# Mutating a nanobody against a MoaD/ThiS family protein

The target was a MoaD/ThiS family protein from unclassified Elusimicrobiota.

Target sequence: MAVFASGIMKGMKIKVKVMGTLIRPFGADEFDYDCPPAATVRQLLGALKYEPRHIPHIMACVNGELRHQDHALKAGDSVVLSVTVGGG

Starting nanobody, numbered sequentially along the chain: QVQLVESGGGLVQAGGSLRLSCAASGSIDGLDVMGWYRQAPGKQRDFLAVIDIDGYTAYADSVKGRFTISRDNAKNTAYLQMNSLKVEDTAVYYCAANYPDNIEEWYWGQGTQVTVSS

Predicted structure:
Amino acid sequence: MAVFASGIMKGMKIKVKVMGTLIRPFGADEFDYDCPPAATVRQLLGALKYEPRHIPHIMACVNGELRHQDHALKAGDSVVLSVTVGGG
Amino acid sequence: QVQLVESGGGLVQAGGSLRLSCAASGSIDGLDVMGWYRQAPGKQRDFLAVIDIDGYTAYADSVKGRFTISRDNAKNTAYLQMNSLKVEDTAVYYCAANYPDNIEEWYWGQGTQVTVSS
């Protein structure tokens, strides 16, 4: 899906939904994102500009399953992000 | 400290196209995300699209496939190409930008009116 991004490296299209009290990176609860290629969950969080000190506290469900931040994303993934609150 | 100026708004027939521009000036060092939002009368401001300094984009479902965001980093300018315009696209369109160290603090332009007539 790099058809509209001439001169930019091919990204992977994913759907992102942000839930709970987690800061919305674009003021939006849900969006389609051209994620950096071969990105892990951690790299996605950095690309969305979350502060490094907050990143360890963000949980990601990928296609309905909770994943560690080293999990590699692939095109078509649905990612739901939230913050861990009160011990879980 | 950063200043954002939108241009390119106006009256257009349904099915038509319009290209908005947002020029950033002033404190542009470190400016990262630039984006477009819109607000119709009586409604909340809606997210449309963003593009960061590295060219990565995000789109709202409502405009995906019809709107394309792009950016010229040498000119510190973001563009929104709007195709297949519908009457429901009528709104004030705002440029917005932020810095990576505080993603909650957005800087806004004055807005440009887009009116789509049937």

All structures and binding outcomes here were computed from modelled interfaces rather than measured.

## Asp101Thr + Ile103Phe

The predicted affinity of Asp101Thr + Ile103Phe fell sharply against the reference, the best design so far and initially the starting nanobody. In the binder's CDR3, Asp101 had grazed target Glu51, and Ile103 had rested on target Ile23 and Lys49. The candidate could not be placed reliably on the target, so its contacts offered no explanation.

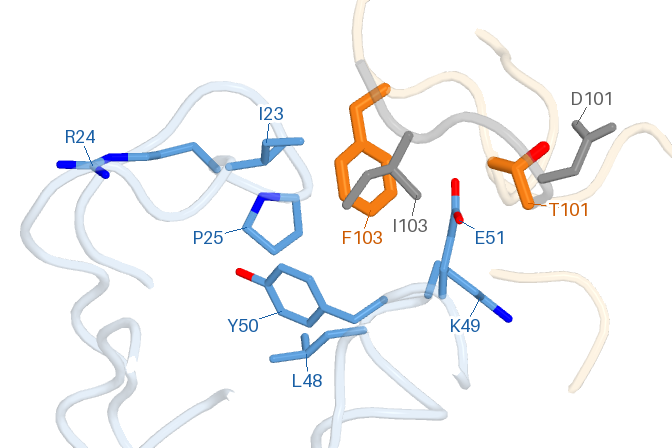
Asp101Thr + Ile103Phe near target Ile23, Lys49 and Glu51, with old side chains gray, new ones orange and target residues blue. Each close-up shows one of several predicted models, with close polar atoms joined by dashes; some don't hold up in repeat predictions, and the text doesn't count them.

## Val33Lys + Asp54Phe

The model suggested that Val33Lys + Asp54Phe left affinity lower than before. Binder Val33, in CDR1, had lain against target Phe26, while Asp54, in CDR2, had no consistent partner. No dependable pose emerged. A charge beside the aromatic ring may have been costly, though neither mutation was tested alone.

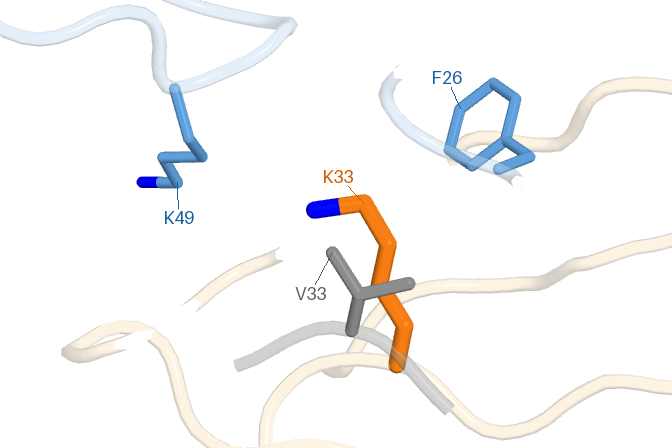
Val33Lys with target Phe26 and Lys49.

## Ile103Phe + Glu104Ser

Ile103Phe + Glu104Ser was predicted to destabilize the complex severely. Both original CDR3 residues had touched target Ile23, and the candidate's placement was uncertain. Phe103 had now appeared in two losing pairs, but its own effect remained unknown.

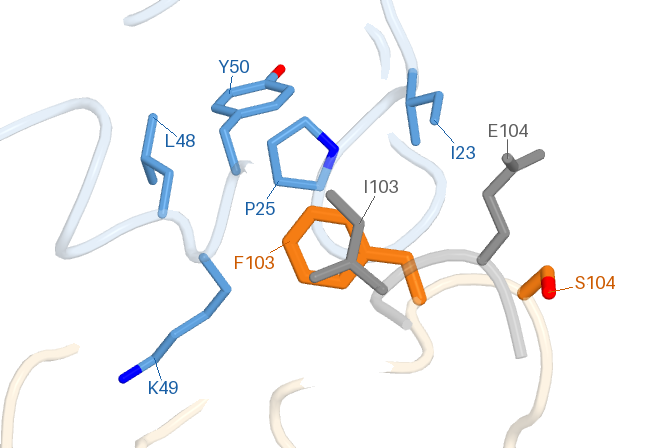
Ile103Phe + Glu104Ser near target Ile23, Pro25 and Lys49.

## Asn98Arg + Ile103Phe

According to the prediction, Asn98Arg + Ile103Phe bound better than the reference. Binder Phe103 kept the isoleucine's contacts with target Ile23 and Lys49 and added Pro25 and Tyr50. Also in CDR3, Asn98 had only brushed target Pro25, whereas arginine reached lightly to Phe26, Leu48 and Lys49 too. Binder Asp32 stopped packing against target Lys49.

The ring plausibly covered more nonpolar surface, but its earlier losses suggested that any benefit depended on the accompanying mutation. This candidate became the reference.

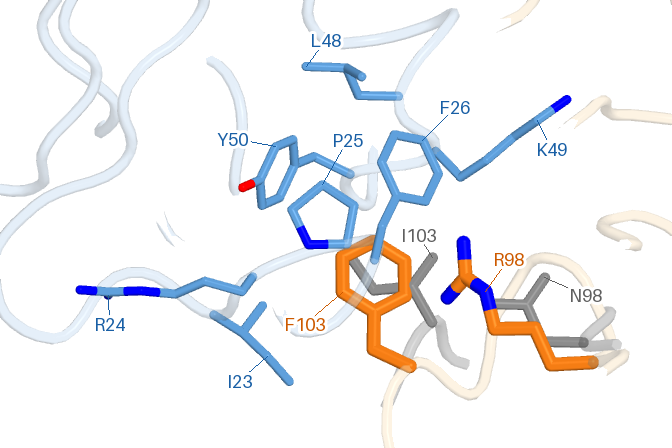
Asn98Arg + Ile103Phe with target Ile23, Pro25, Phe26, Lys49 and Tyr50.

## Thr57Ala + Tyr59Glu

Per the model, binding moved steeply downward after Thr57Ala + Tyr59Glu. These CDR2 residues had paired backbone to backbone with a target strand, Thr57 with Asp34 and Tyr59 with Asp32, and Thr57 had a further hydrogen bond to Asp34. The candidate had no trustworthy pose. Losing the threonine hydroxyl or bringing glutamate to an acidic strand could have been responsible.

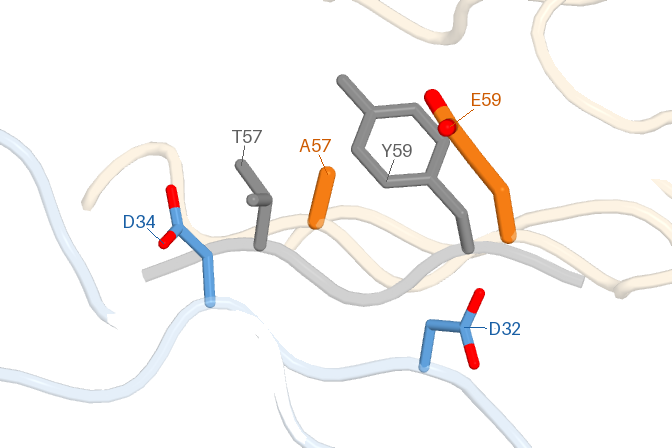
Thr57Ala + Tyr59Glu beside target Asp32 and Asp34.

## Tyr56Arg + Asp101Thr

Given Tyr56Arg + Asp101Thr, the candidate was expected to surpass the reference in binding. In CDR2, Tyr56 had leaned on target Tyr33, Pro36 and Ala47; arginine kept Pro36 and formed a salt bridge with target Asp34. Binder Thr101 grazed target Glu51, where the aspartate had held no steady contact in the reference. Both mutations reduced the binder's net negative charge near acidic target residues, a possible reason for the gain. Both were carried forward.

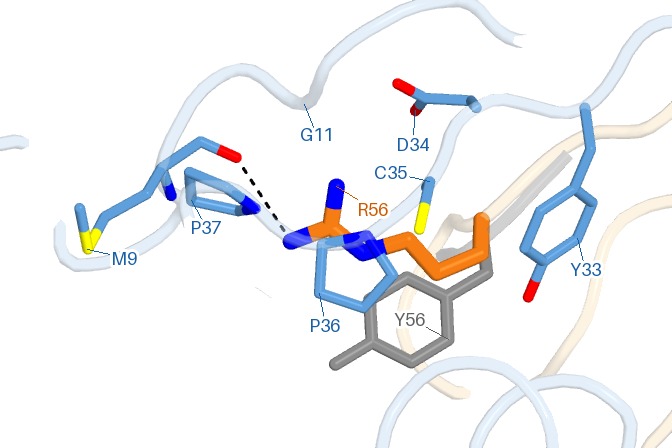
Tyr56Arg with target Tyr33, Asp34 and Pro36.

## Arg56Phe + Tyr59Leu

Predicted affinity decreased with Arg56Phe + Tyr59Leu. Binder Phe56 still met target Pro36 but could not form the salt bridge to Asp34. Leu59 preserved the backbone bond to target Asp32, and binder Ala58 gained contact with target Tyr33. The missing charge pair was one possible cause, and the smaller side chain at 59 another.

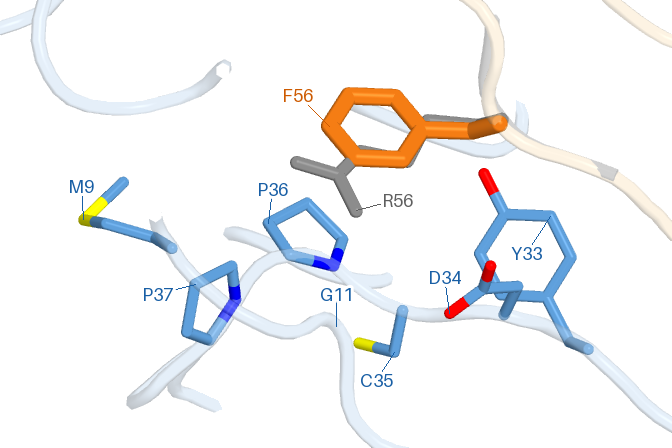
Arg56Phe with target Tyr33, Asp34 and Pro36.

## Val50Ala + Pro100Gly

The model suggested that Val50Ala + Pro100Gly raised affinity. In CDR2, Ala50 touched target Phe26 as valine had; in CDR3, Gly100 skimmed target Lys49 as proline had. The differences lay nearby: binder Val33 gained packing against target Phe26 and Thr101 against target Lys49, while Glu104 left target Ile23. A smaller side chain and a more flexible loop may have let their neighbours settle closer. This candidate became the reference.

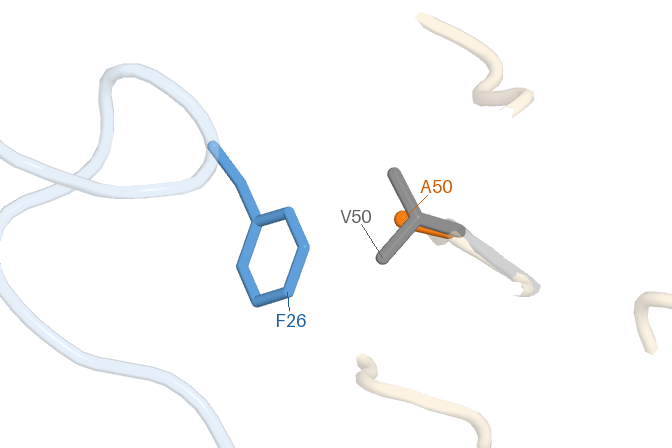
Val50Ala against target Phe26.

## Arg56His + Gly100Ala

Arg56His + Gly100Ala greatly destabilized the modelled complex. In this reference, binder Arg56 lay on target Tyr33 and Pro36 without the earlier salt bridge, and histidine kept those contacts. Ala100 lost the light touch on target Lys49, binder Asp52 and Thr101 lost their packing against that lysine, and Thr101 also left target Glu51. Even a methyl group at 100 may have disturbed the loop, although His56 could have contributed.

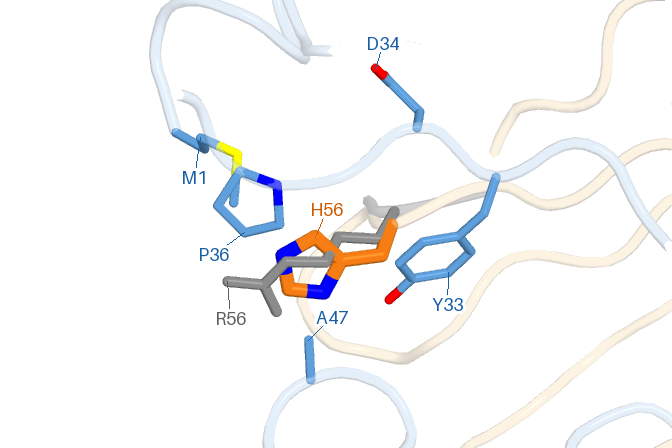
Arg56His with target Tyr33, Asp34 and Pro36.

## Thr57Ile + Arg98Lys

According to the prediction, Thr57Ile + Arg98Lys bound worse than the reference. Binder Ile57 retained the backbone pairing with target Asp34. Arg98 by now donated a hydrogen bond to the backbone of target Pro25, a residue that lysine merely brushed, and binder Thr101 lost its packing on target Lys49. Positive charge alone apparently did not reproduce the reach and bonding geometry of arginine.

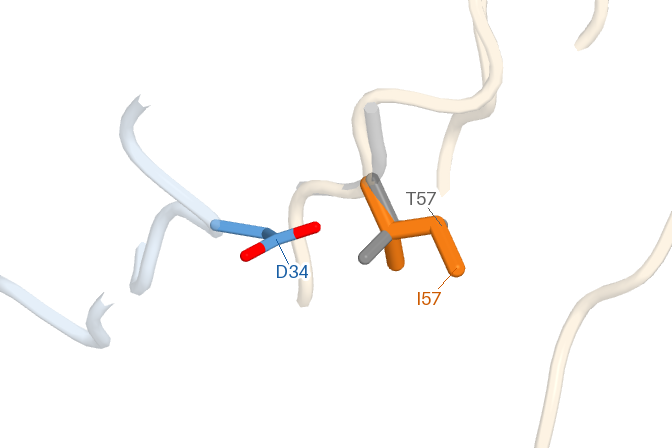
Thr57Ile beside target Asp34.

## Asp54Gly + Thr101Ile

Per the model, Asp54Gly + Thr101Ile moved binding downward. Binder Gly54 gave up the aspartate's faint contact with target Lys49. Ile101 kept threonine's contact with target Glu51 but not with Lys49, and binder Asp52 also stopped packing there. The common thread was a looser hold on the lysine, which either mutation might have caused.

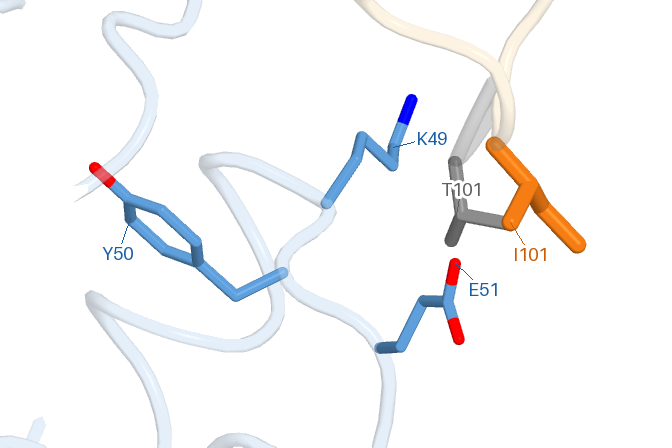
Thr101Ile with target Lys49, Tyr50 and Glu51.

## Asp32Glu + Ala50Asp

Given Asp32Glu + Ala50Asp, the candidate was expected to fall far short of the reference in binding. Binder Asp32, in CDR1, had formed a salt bridge with target Lys49, and Ala50 had touched target Phe26. No reliable arrangement was found. Burying a carboxylate against an aromatic ring seemed the likelier problem, since glutamate at 32 at least conserved the charge.

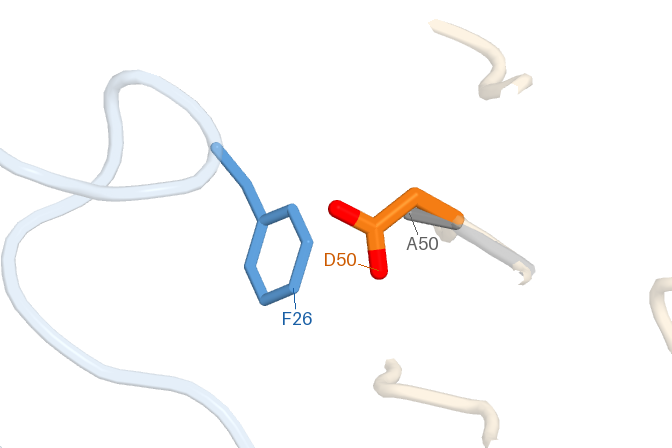
Ala50Asp beside target Phe26, with the variant laid onto the earlier design's pose.

## Ala50Met + Phe103Ile

Predicted affinity dropped steeply with Ala50Met + Phe103Ile. Binder Met50 still touched target Phe26, but Val33 no longer did. Ile103 kept target Ile23, Pro25 and Tyr50 while losing Lys49, and binder Thr101 lost target Lys49 and Glu51. Binder Glu104 returned to target Ile23. Methionine may have crowded the site while the smaller residue at 103 left CDR3 less well seated.

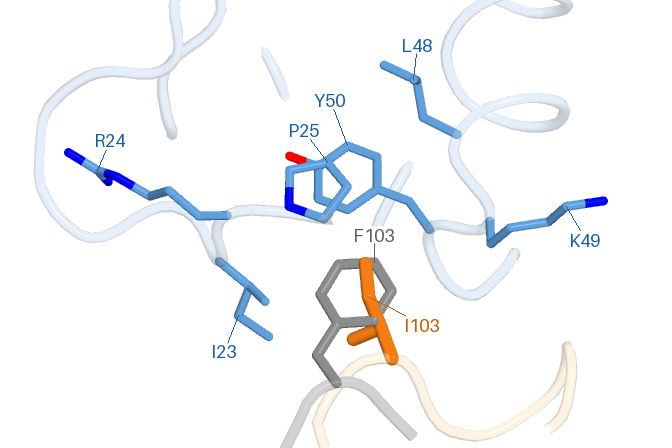
Phe103Ile with target Ile23, Pro25, Lys49 and Tyr50.

## Arg56Val + Tyr59Met

The model suggested that Arg56Val + Tyr59Met lowered affinity. Binder Val56 retained target Tyr33 but lost Pro36, perhaps for lack of reach. Met59 kept the backbone bond to target Asp32, and binder Ala58 picked up target Tyr33. Once more, intact strand pairing had not been enough to hold the predicted affinity.

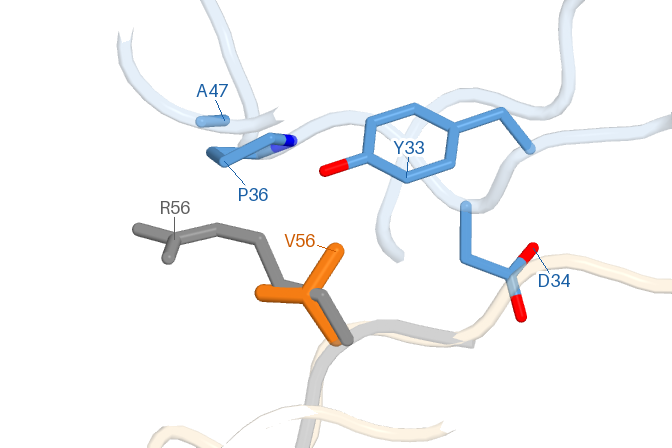
Arg56Val with target Tyr33 and Pro36.

## Val33Met + Trp106Phe

Val33Met + Trp106Phe left the predicted stability of the complex about unchanged. Binder Met33 lay against target Phe26 as valine had. In CDR3, Trp106 had also met Phe26, whereas the smaller phenylalanine only grazed target Pro25. Binder Asp52 lost its packing on target Lys49. The longer methionine may have offset these losses, or they may have mattered little. The reference was retained.

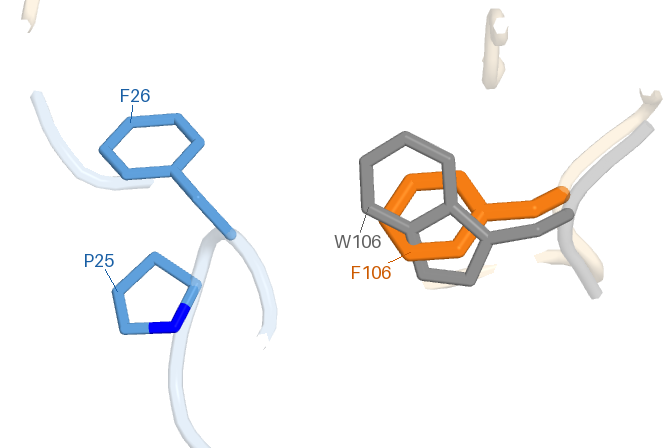
Trp106Phe with target Pro25 and Phe26.

## Arg56Phe + Arg98Ile

According to the prediction, Arg56Phe + Arg98Ile bound far worse than the reference. Binder Phe56 added target Phe4, Cys35 and Ala47 to Tyr33 and Pro36, but Ile98 lost the hydrogen bond to target Pro25 and found no steady partner.

CDR3 contacts shifted: Phe103 left target Ile23 and Tyr50, Thr101 left target Lys49, and Asn102 gained target Ile23 and a backbone bond to Lys49. Binder Val33 also reached that lysine. The new contacts did not compensate, perhaps because Arg98 had helped position the loop.

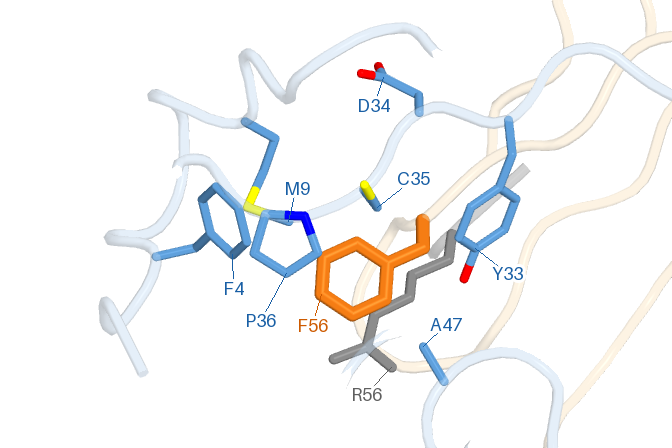
Arg56Phe with target Phe4, Tyr33, Cys35, Pro36 and Ala47.

## Asp54Arg + Gly100Val

Per the model, binding moved sharply downward after Asp54Arg + Gly100Val. Both binder positions lost their slight contact with target Lys49. As in the Ala100 candidate, binder Asp52 and Thr101 stopped packing on the lysine and Thr101 left target Glu51; here Glu104 also regained target Ile23. The repetition suggested a preference for glycine at 100, though Arg54 could also have repelled the lysine.

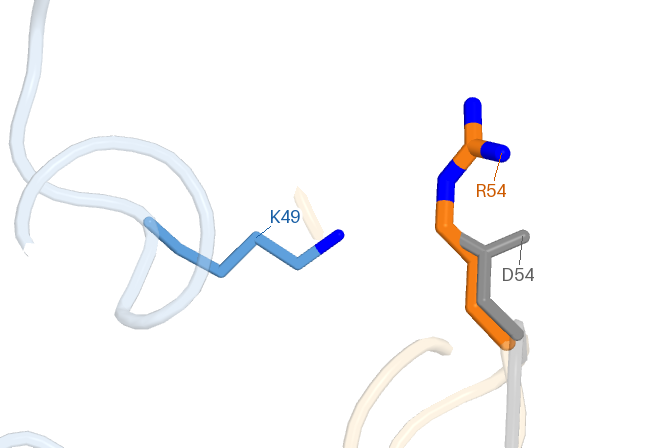
Asp54Arg near target Lys49.

## Asp52Arg + Tyr59Trp

Given Asp52Arg + Tyr59Trp, the candidate was expected to fall short of the reference in binding. In CDR2, Arg52 gained a hydrogen bond to the backbone of target Ala47 but replaced a salt bridge to Lys49 with neighbouring like charges. Binder Asp32 lost its bridge to that lysine too.

Trp59 kept its backbone pairing, added a hydrogen bond to target Asp32 and spread over target Lys13 and Asp32 through Asp34. Framework Lys64 stopped packing on target Asp32 and moved away from target Lys15. The electrostatic cost at Lys49 plausibly outweighed the added contact.

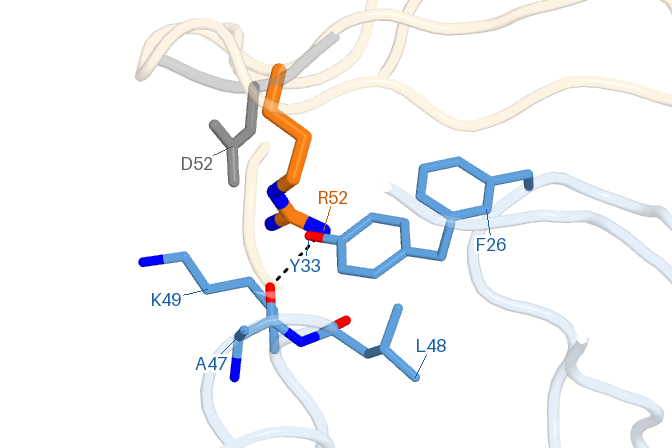
Asp52Arg with target Ala47, Leu48 and Lys49.

## Asp52Tyr + Thr101Leu

Predicted affinity was roughly maintained with Asp52Tyr + Thr101Leu. Binder Tyr52 gave up the salt bridge but nestled against target Phe26, Tyr33, Leu48 and Lys49, hydrogen bonding to the Leu48 backbone. Leu101 kept threonine's contacts with target Lys49 and Glu51. Binder Phe103 gained target Arg24 and Glu104 gained target Ile23, while Val33 lost target Phe26. Neutral packing seemed able to stand in for the charge pair, but the reference stayed.

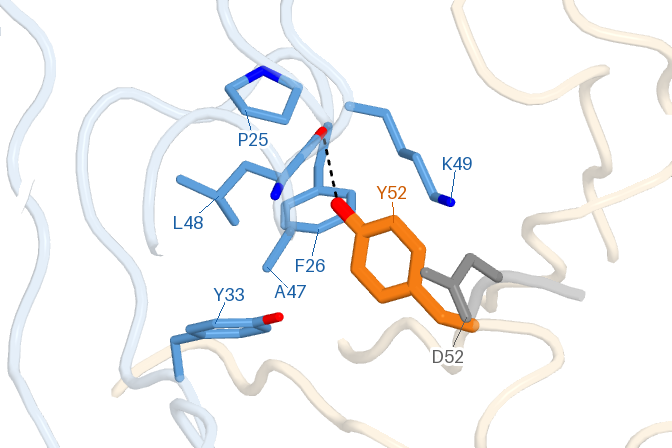
Asp52Tyr with target Phe26, Tyr33, Leu48 and Lys49.

## The resulting design

The best design carried Val50Ala + Tyr56Arg + Asn98Arg + Pro100Gly + Asp101Thr + Ile103Phe. It was predicted to bind far better than the starting nanobody, with a confidently modelled interface.

Final sequence: QVQLVESGGGLVQAGGSLRLSCAASGSIDGLDVMGWYRQAPGKQRDFLAAIDIDGRTAYADSVKGRFTISRDNAKNTAYLQMNSLKVEDTAVYYCAARYGTNFEEWYWGQGTQVTVSS

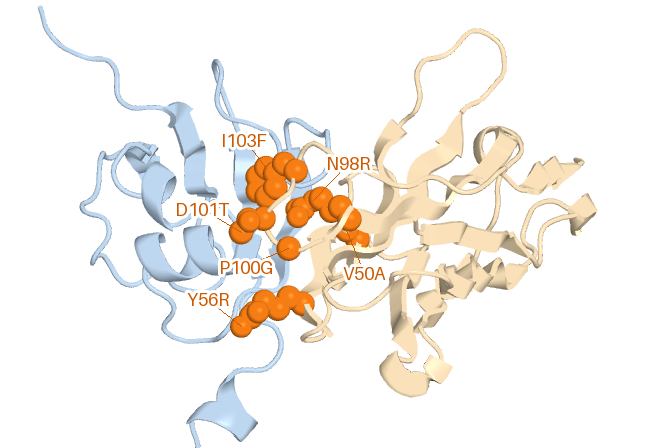
The whole final complex, with the target pale blue, the binder pale orange and side chains that differ from the start as orange spheres.

## What the predictions favored

Because mutations came in pairs, each preference was an inference. Around target Phe26, the predictions favored a nonpolar pocket of binder Val33, Phe47, Ala50, Ala58 and Trp106, with framework Tyr37 hydrogen bonding to the target backbone. Small residues suited position 50, while methionine at 33 with phenylalanine at 106 was tolerated.

Target Lys49 was best met by binder Asp32 and Asp52, with Thr101 packed alongside; tyrosine at 52 with leucine at 101 did about as well. In CDR3, the favored combination was Arg98 bonded to the target Pro25 backbone, glycine at 100, and Phe103 across target Ile23, Pro25, Lys49 and Tyr50.

Along the target strand, binder Thr57 and Tyr59 supplied backbone pairing, and the long Arg56 covered target Tyr33 and Pro36. Framework Asp61 and Lys64 formed salt bridges with target Lys15 and Asp32, respectively.

The predictions disfavored charge in the Phe26 pocket, positive residues at 52 or 54 near target Lys49, acid at 59, bulk at 50, alanine or valine at 100, and replacing either Arg56 or Arg98. Extra contacts elsewhere did not rescue candidates that disturbed the arrangement around target Lys49.